User: The target is UPF0225 protein D779_2394 from Pseudomonadota: MPEPCPCGSGRPYPECCQPHIEGAARPRTAEELMRSRYTAYATHAIAYLSHSWHPDTRPSDLTPDRDLKWIGLKILSTEAGGPDDETGWVAFVARYKIGGRAHRLRERSRFVRHEGRWVYLDGEIEERHR

The starting binder is an antibody Fv: VH: QVQLVQSGAEVKKPGASVKVSCKAFGYTFKDYLMHWVRQAPGQGLEWVGWIIFKDNTTRYAQKFQGRVTMTRDTSISTAYMELSRLRSDDTAVYYCARRYNKDDVLSWSWGQGTMVTVSS VL: DIQMTQSPSSVSASVGDRVTIACQASQYIFSALNWYQQRPGKAPQLLIYKASNLQSGVPSRFSGSGSGTDFTLTINSLQPEDFATYYCQQDFSPRLTFGGGTKLEIK

How does it sit on the target?

Advisor: The structures and outcomes described here are computed predictions, plausible but untested by experiment. Binder residues carry H: or L: for the heavy or light chain, target residues have no prefix, and numbering is sequential along each chain.

The Fv lies mainly along the target loop from Trp53 to Leu68. H:Leu33 rests against Asp56 and Thr57, H:Arg99 hydrogen-bonds to the Arg58 backbone, and H:Leu106 meets Ser60. L:Phe92 covers Trp53 and Pro59, while L:Phe30 and L:Tyr28 follow the loop's later stretch. At a second patch, H:Trp50 lies against Asp122, and H:Arg59 forms salt bridges with Asp122 and Glu124. This design is the first template, the running best against which each mutant is compared.

User: What does L:Arg95→Glu do?

Advisor: Predicted binding is essentially unchanged, and the template stays. The arginine in CDR-L3 only grazes Gly123 and Glu124. Glutamate puts a negative charge near Asp122, while H:Arg59 gains a hydrogen bond to the Gly123 backbone, which may offset the repulsion.

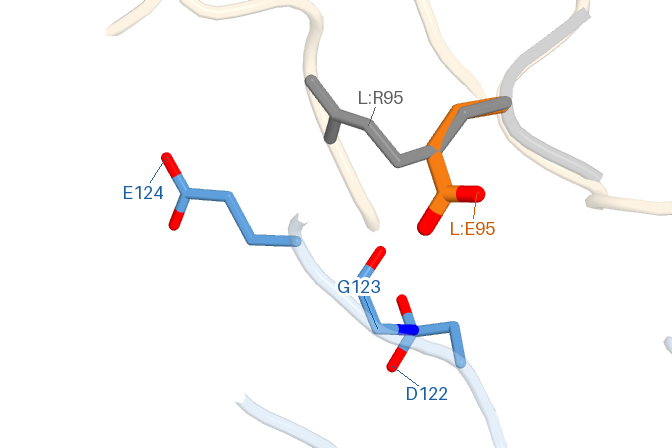
L:Arg95→Glu beside target Asp122, Gly123 and Glu124, with the old side chain gray, the new one orange and target residues blue. Dashes in these pictures mark polar contacts in a single prediction; some don't hold up in repeat predictions, and the text doesn't count them.

User: What about H:Trp50→Lys with H:Thr58→Glu?

Advisor: The predicted effect is strongly negative. In the template, the tryptophan lies against Asp122 and the threonine brushes Arg110, but the mutant cannot be placed reliably. Losing the broad aromatic surface may matter, though neither CDR-H2 swap can be blamed individually.

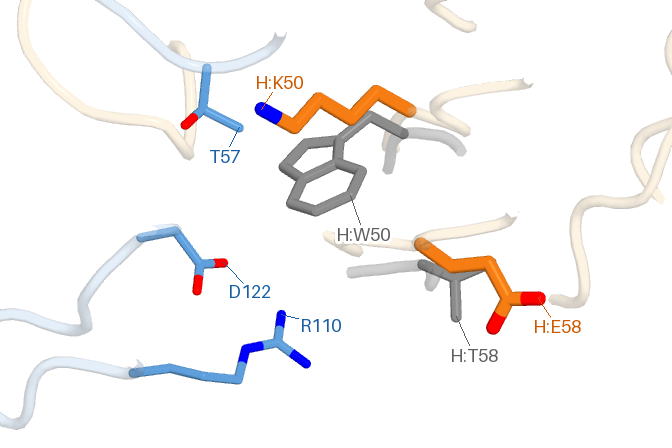
H:Trp50→Lys and H:Thr58→Glu, overlaid on the template's pose, near target Thr57, Arg110 and Asp122.

User: And H:Leu33→Ala?

Advisor: The calculation strongly disfavors it. This CDR-H1 leucine sits against Asp56 and Thr57, and with alanine no dependable binding arrangement emerges. A methyl group is probably too small to fill that space or support the neighboring side chains.

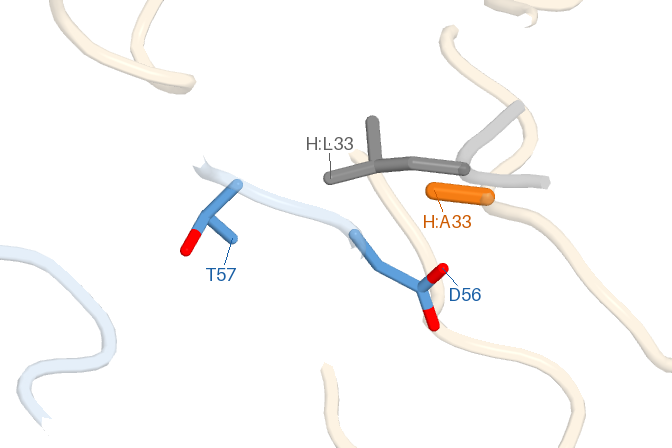
H:Leu33→Ala beside target Asp56 and Thr57.

User: How do H:Ile52→Asp and L:Tyr28→Arg fare together?

Advisor: Predicted binding is greatly reduced. The isoleucine lightly touches His54, Asp56 and Leu121, while the tyrosine hydrogen-bonds to Asp65 and nestles against Leu68 and Ile98. The mutant's position is uncertain. Both swaps bring charge to partly nonpolar surroundings, and either could be responsible.

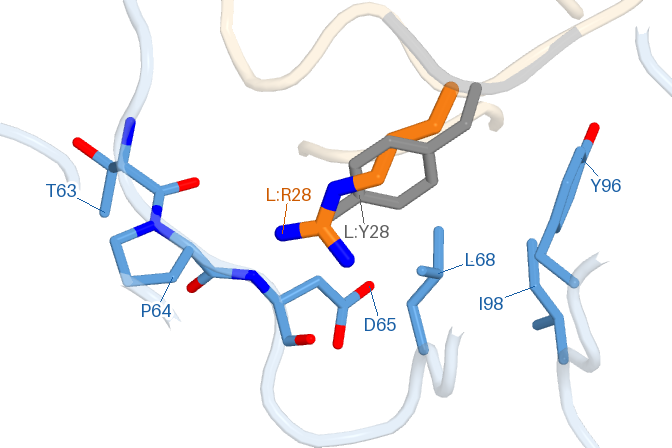
L:Tyr28→Arg, overlaid on the template's pose, near target Asp65, Leu68, Tyr96 and Ile98.

User: What happens with H:Arg99→Ala plus L:Lys50→His?

Advisor: This pair has a large negative predicted effect. Alanine cannot make the arginine's hydrogen bond to the Arg58 backbone, and histidine replaces a lysine lying against Ser60 and Asp61. With no trustworthy model of the complex, their contributions remain unclear.

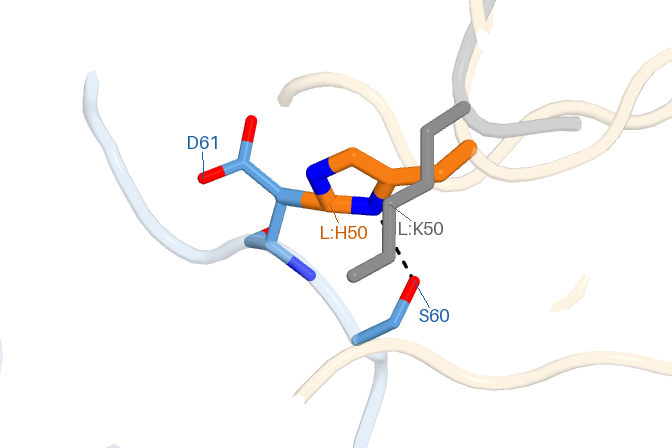
L:Lys50→His beside target Ser60 and Asp61.

User: What does L:Ala32→Ser change?

Advisor: Predicted binding is reduced. The CDR-L1 alanine just reaches Ser60 and Asp61. Serine adds a hydrogen bond to the Asp61 backbone, but L:Tyr28 loses its bond to the Asp65 backbone. The new bond may not repay that loss and the cost of stripping water from a hydroxyl.

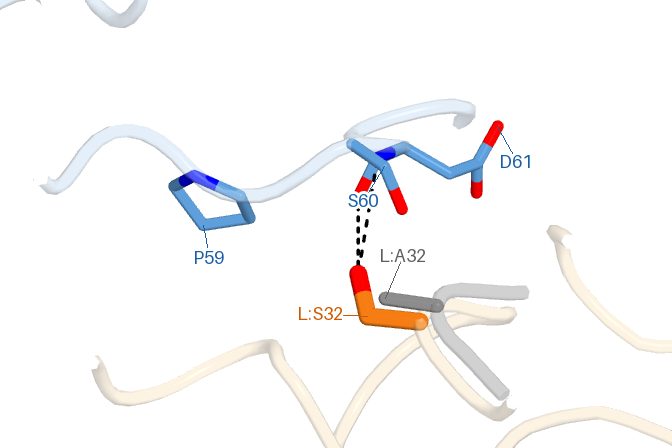
L:Ala32→Ser near target Pro59, Ser60 and Asp61.

User: And L:Pro94→Thr?

Advisor: The predicted effect is about neutral, so proline stays. Both residues rest against Thr57, and in the mutant H:Trp50 meets Thr57 too. This contact apparently does not need proline's rigid ring.

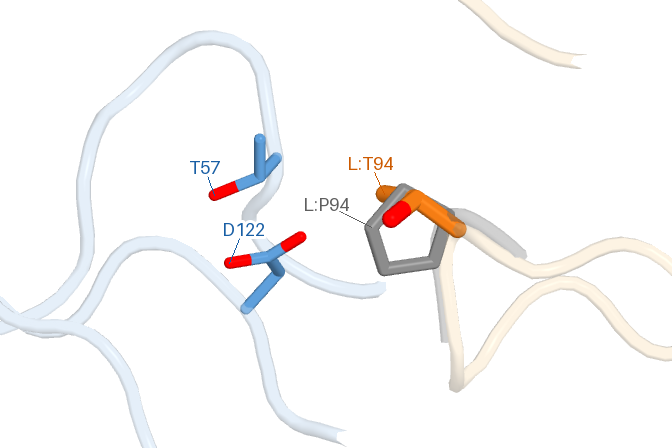
L:Pro94→Thr with target Thr57 and Asp122.

User: What about H:Arg99→Gln with L:Asp91→Lys?

Advisor: The pair is heavily disfavored by the calculation, which finds no convincing placement. Glutamine is neutral and shorter than the arginine that reaches the Arg58 backbone, while lysine reverses a charge at the edge of Pro59 and Ser60. Either change might unsettle the fit.

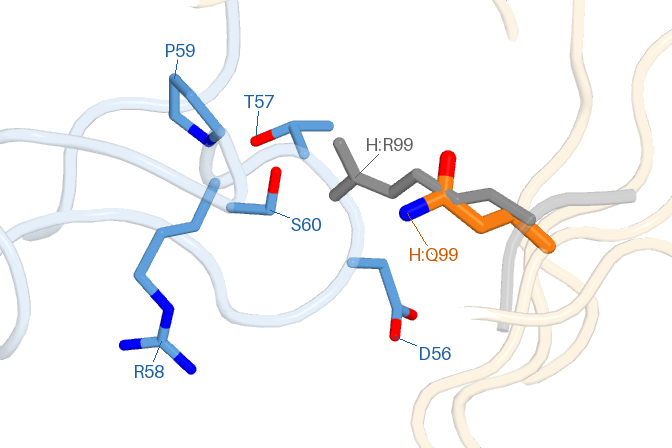
H:Arg99→Gln beside target residues Asp56 through Ser60.

User: How does H:Tyr100→Asp fare?

Advisor: It leaves predicted binding about the same and is not kept. Neither residue makes lasting contact with the target, which probably explains why such a large chemical change is tolerated even within CDR-H3.

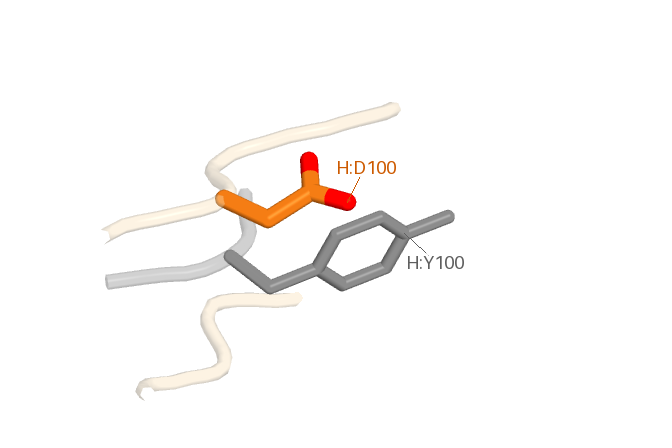
H:Tyr100→Asp, with no target residue close enough to draw.

User: And H:Arg99→Trp?

Advisor: Predicted binding is sharply reduced, and the mutant has no reliable pose. This single swap shows that the position matters in its own right. A bulky, rigid ring presumably cannot reproduce the way arginine's flexible, charged tip donates a hydrogen bond to the Arg58 backbone.

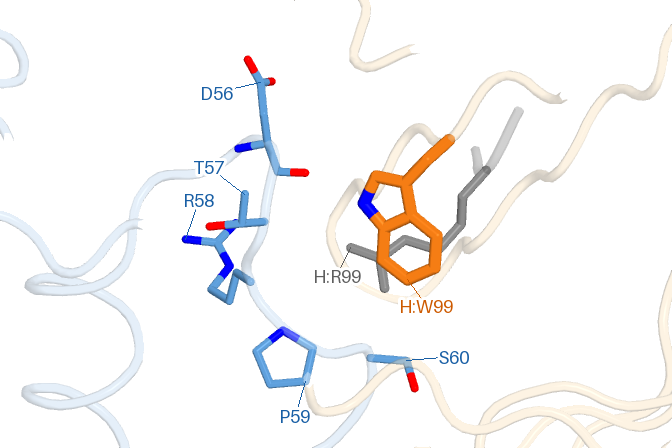
H:Arg99→Trp beside target residues Asp56 through Ser60.

User: What does L:Phe92→Leu do?

Advisor: Predicted binding is improved, and this mutant becomes the template. Phenylalanine covers Trp53 and Pro59, whereas leucine keeps only Pro59. Elsewhere, H:Trp50 gains contact with Thr57 and H:Leu33 loses contact with Asp56. The Fv may settle a little differently, but the contacts do not clearly explain the gain.

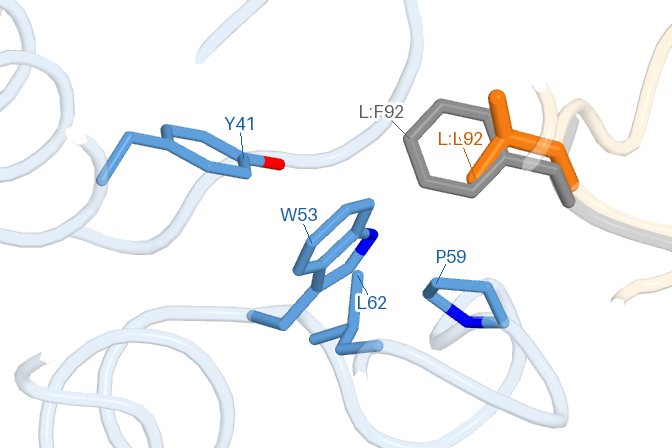
L:Phe92→Leu among target Tyr41, Trp53, Pro59 and Leu62.

User: What about H:Leu106→Tyr with L:Leu92→Phe?

Advisor: The calculation favors the pair, and both swaps enter the template. H:Leu106 only skims Ser60 in the previous template, whereas tyrosine lies against it, and the restored phenylalanine regains Trp53. H:Arg99 adds a hydrogen bond to the Asp56 backbone, and L:Asp91 makes a backbone-to-backbone bond with Ser60. Since tyrosine is now the only difference from the start, its larger ring is the likely source of the benefit.

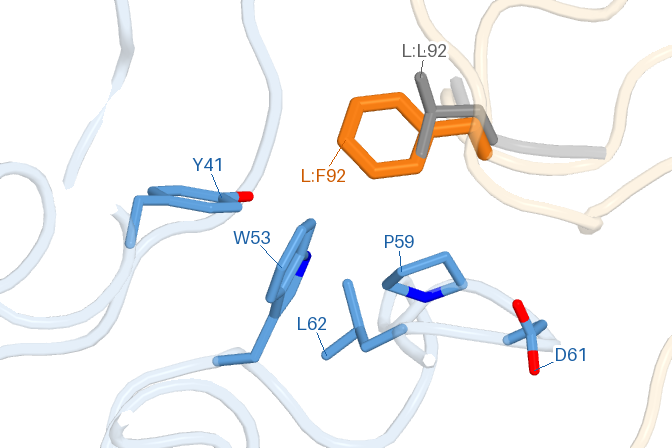
L:Leu92→Phe among target Tyr41, Trp53, Pro59, Asp61 and Leu62.

User: And H:Arg99→Ser?

Advisor: The predicted effect is strongly negative. Arginine bonds to the backbones of Asp56 and Arg58, while serine holds no steady contact. The bonds from H:Asn101 to Arg58 and from L:Asp91 to Ser60 also disappear. New packing of H:Leu33 on Asp56 and L:Phe92 on Leu62 does not compensate, suggesting that the arginine anchors this stretch of loop.

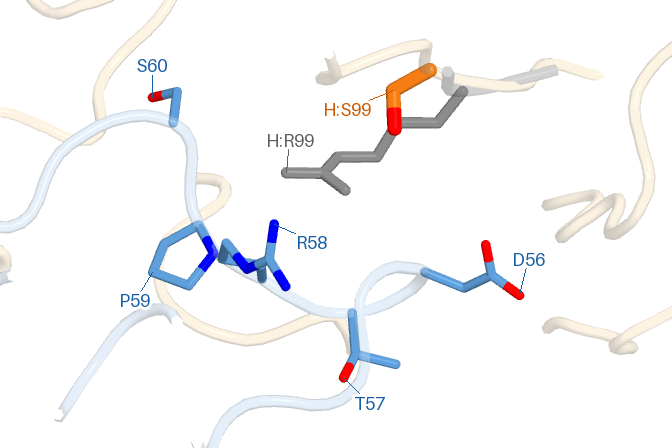
H:Arg99→Ser beside target residues Asp56 through Ser60.

User: What happens with H:Asp55→Ser?

Advisor: Predicted binding is effectively unchanged, so the template keeps aspartate. Neither side chain steadily engages the target from this CDR-H2 position, and the charge seems to matter little.

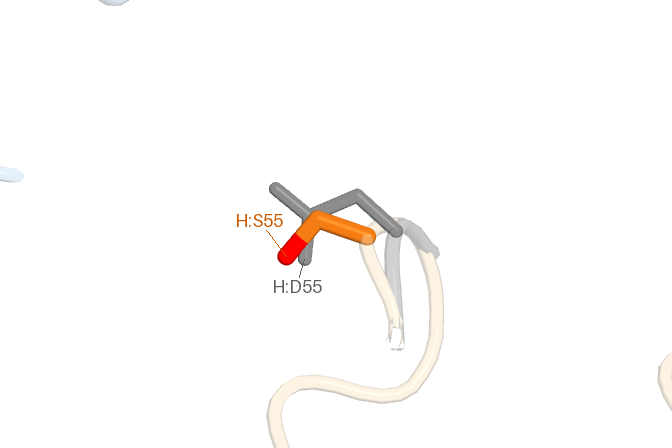
H:Asp55→Ser, with no target residue near enough to show.

User: How do H:Arg99→Leu and L:Asp91→Tyr fare?

Advisor: They are strongly disfavored by the calculation, and no credible pose results. Leucine's side chain cannot hydrogen-bond to Asp56 or Arg58, and tyrosine adds bulk where the L:Asp91 backbone meets Ser60. The single swaps at H:Arg99 suggest that losing arginine could suffice, leaving the tyrosine's role unknown.

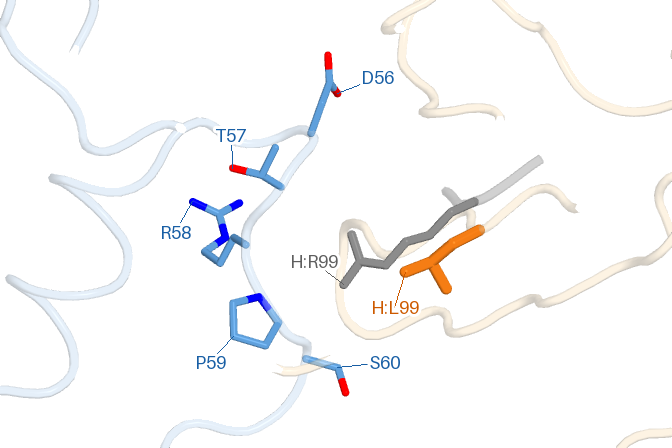
H:Arg99→Leu beside target residues Asp56 through Ser60.

User: What does L:Ala32→Val do?

Advisor: Predicted binding is greatly improved, and valine joins the template. Alanine only grazes Pro59, Ser60 and Asp61, whereas valine presses against Asp61. H:Asn101 gains contact with Ser60, and framework residue L:Ser67 hydrogen-bonds to Asp65, although L:Ser31 lets go of Asp61 and L:Asp91 loses its bond to Ser60. Given the serine result, this spot seems to reward nonpolar filling more than an added hydrogen bond.

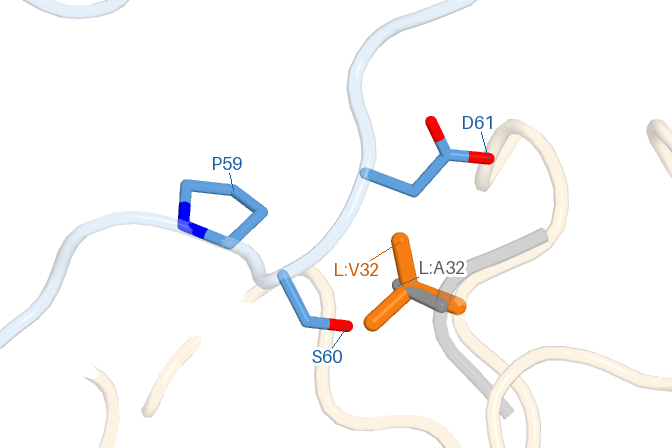
L:Ala32→Val near target Pro59, Ser60 and Asp61.

User: And L:Phe92→Tyr?

Advisor: The predicted effect is roughly neutral, and phenylalanine stays. Tyrosine keeps the contacts with Trp53 and Pro59, reaches Leu62 and hydrogen-bonds to Tyr41. The cost of burying its hydroxyl may cancel those gains.

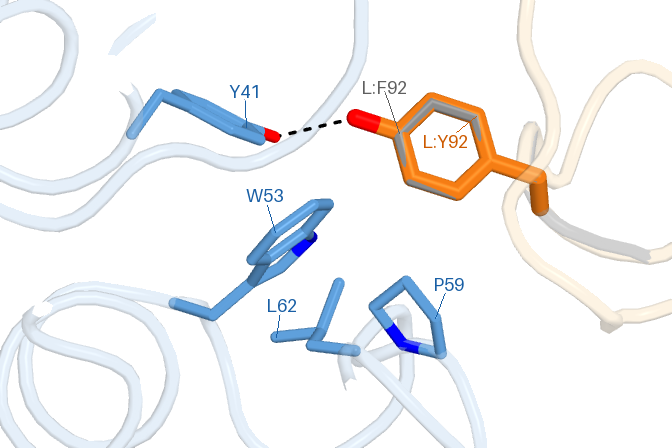
L:Phe92→Tyr among target Tyr41, Trp53, Pro59 and Leu62.

User: Which design ranks best overall?

Advisor: The best carries H:Leu106→Tyr and L:Ala32→Val, with a confidently modelled interface and predicted binding far better than the start's. Its sequence is: VH: QVQLVQSGAEVKKPGASVKVSCKAFGYTFKDYLMHWVRQAPGQGLEWVGWIIFKDNTTRYAQKFQGRVTMTRDTSISTAYMELSRLRSDDTAVYYCARRYNKDDVYSWSWGQGTMVTVSS VL: DIQMTQSPSSVSASVGDRVTIACQASQYIFSVLNWYQQRPGKAPQLLIYKASNLQSGVPSRFSGSGSGTDFTLTINSLQPEDFATYYCQQDFSPRLTFGGGTKLEIK

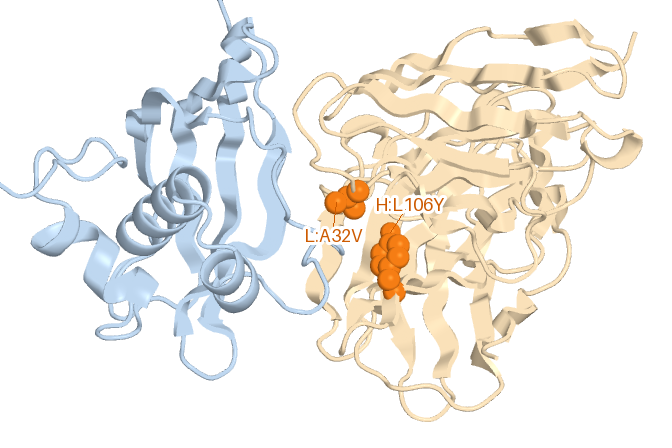
The whole final complex, with the target pale blue, the binder pale orange and side chains that differ from the start as orange spheres.

User: What does this target want from a binder?

Advisor: The predictions favor a close fit along the Trp53 to Leu68 loop, with hydrogen bonds to its backbone. H:Arg99 is the clearest requirement, apparently for its long reach to Asp56 and Arg58. They also favor a small, branched nonpolar residue at L:32 against Asp61, tyrosine at H:106 against Ser60, and leucine over alanine at H:33. L:92 accepts leucine or an aromatic ring over Pro59.

In the best model, the rings of L:Tyr28 and L:Phe30 cover the loop's later stretch, H:Trp50 lies on Leu121 and Asp122, and H:Arg59 pairs with the acidic Asp122 and Glu124, though no mutant isolates their contributions. H:55, H:100, L:94 and L:95 each tolerate the one swap examined.

The calculations argue against replacing H:Arg99, trimming H:Leu33 to alanine or placing serine at L:32. Less certainly, because those swaps come in pairs, they also disfavor putting charged residues in place of the aromatic and nonpolar side chains at the interface.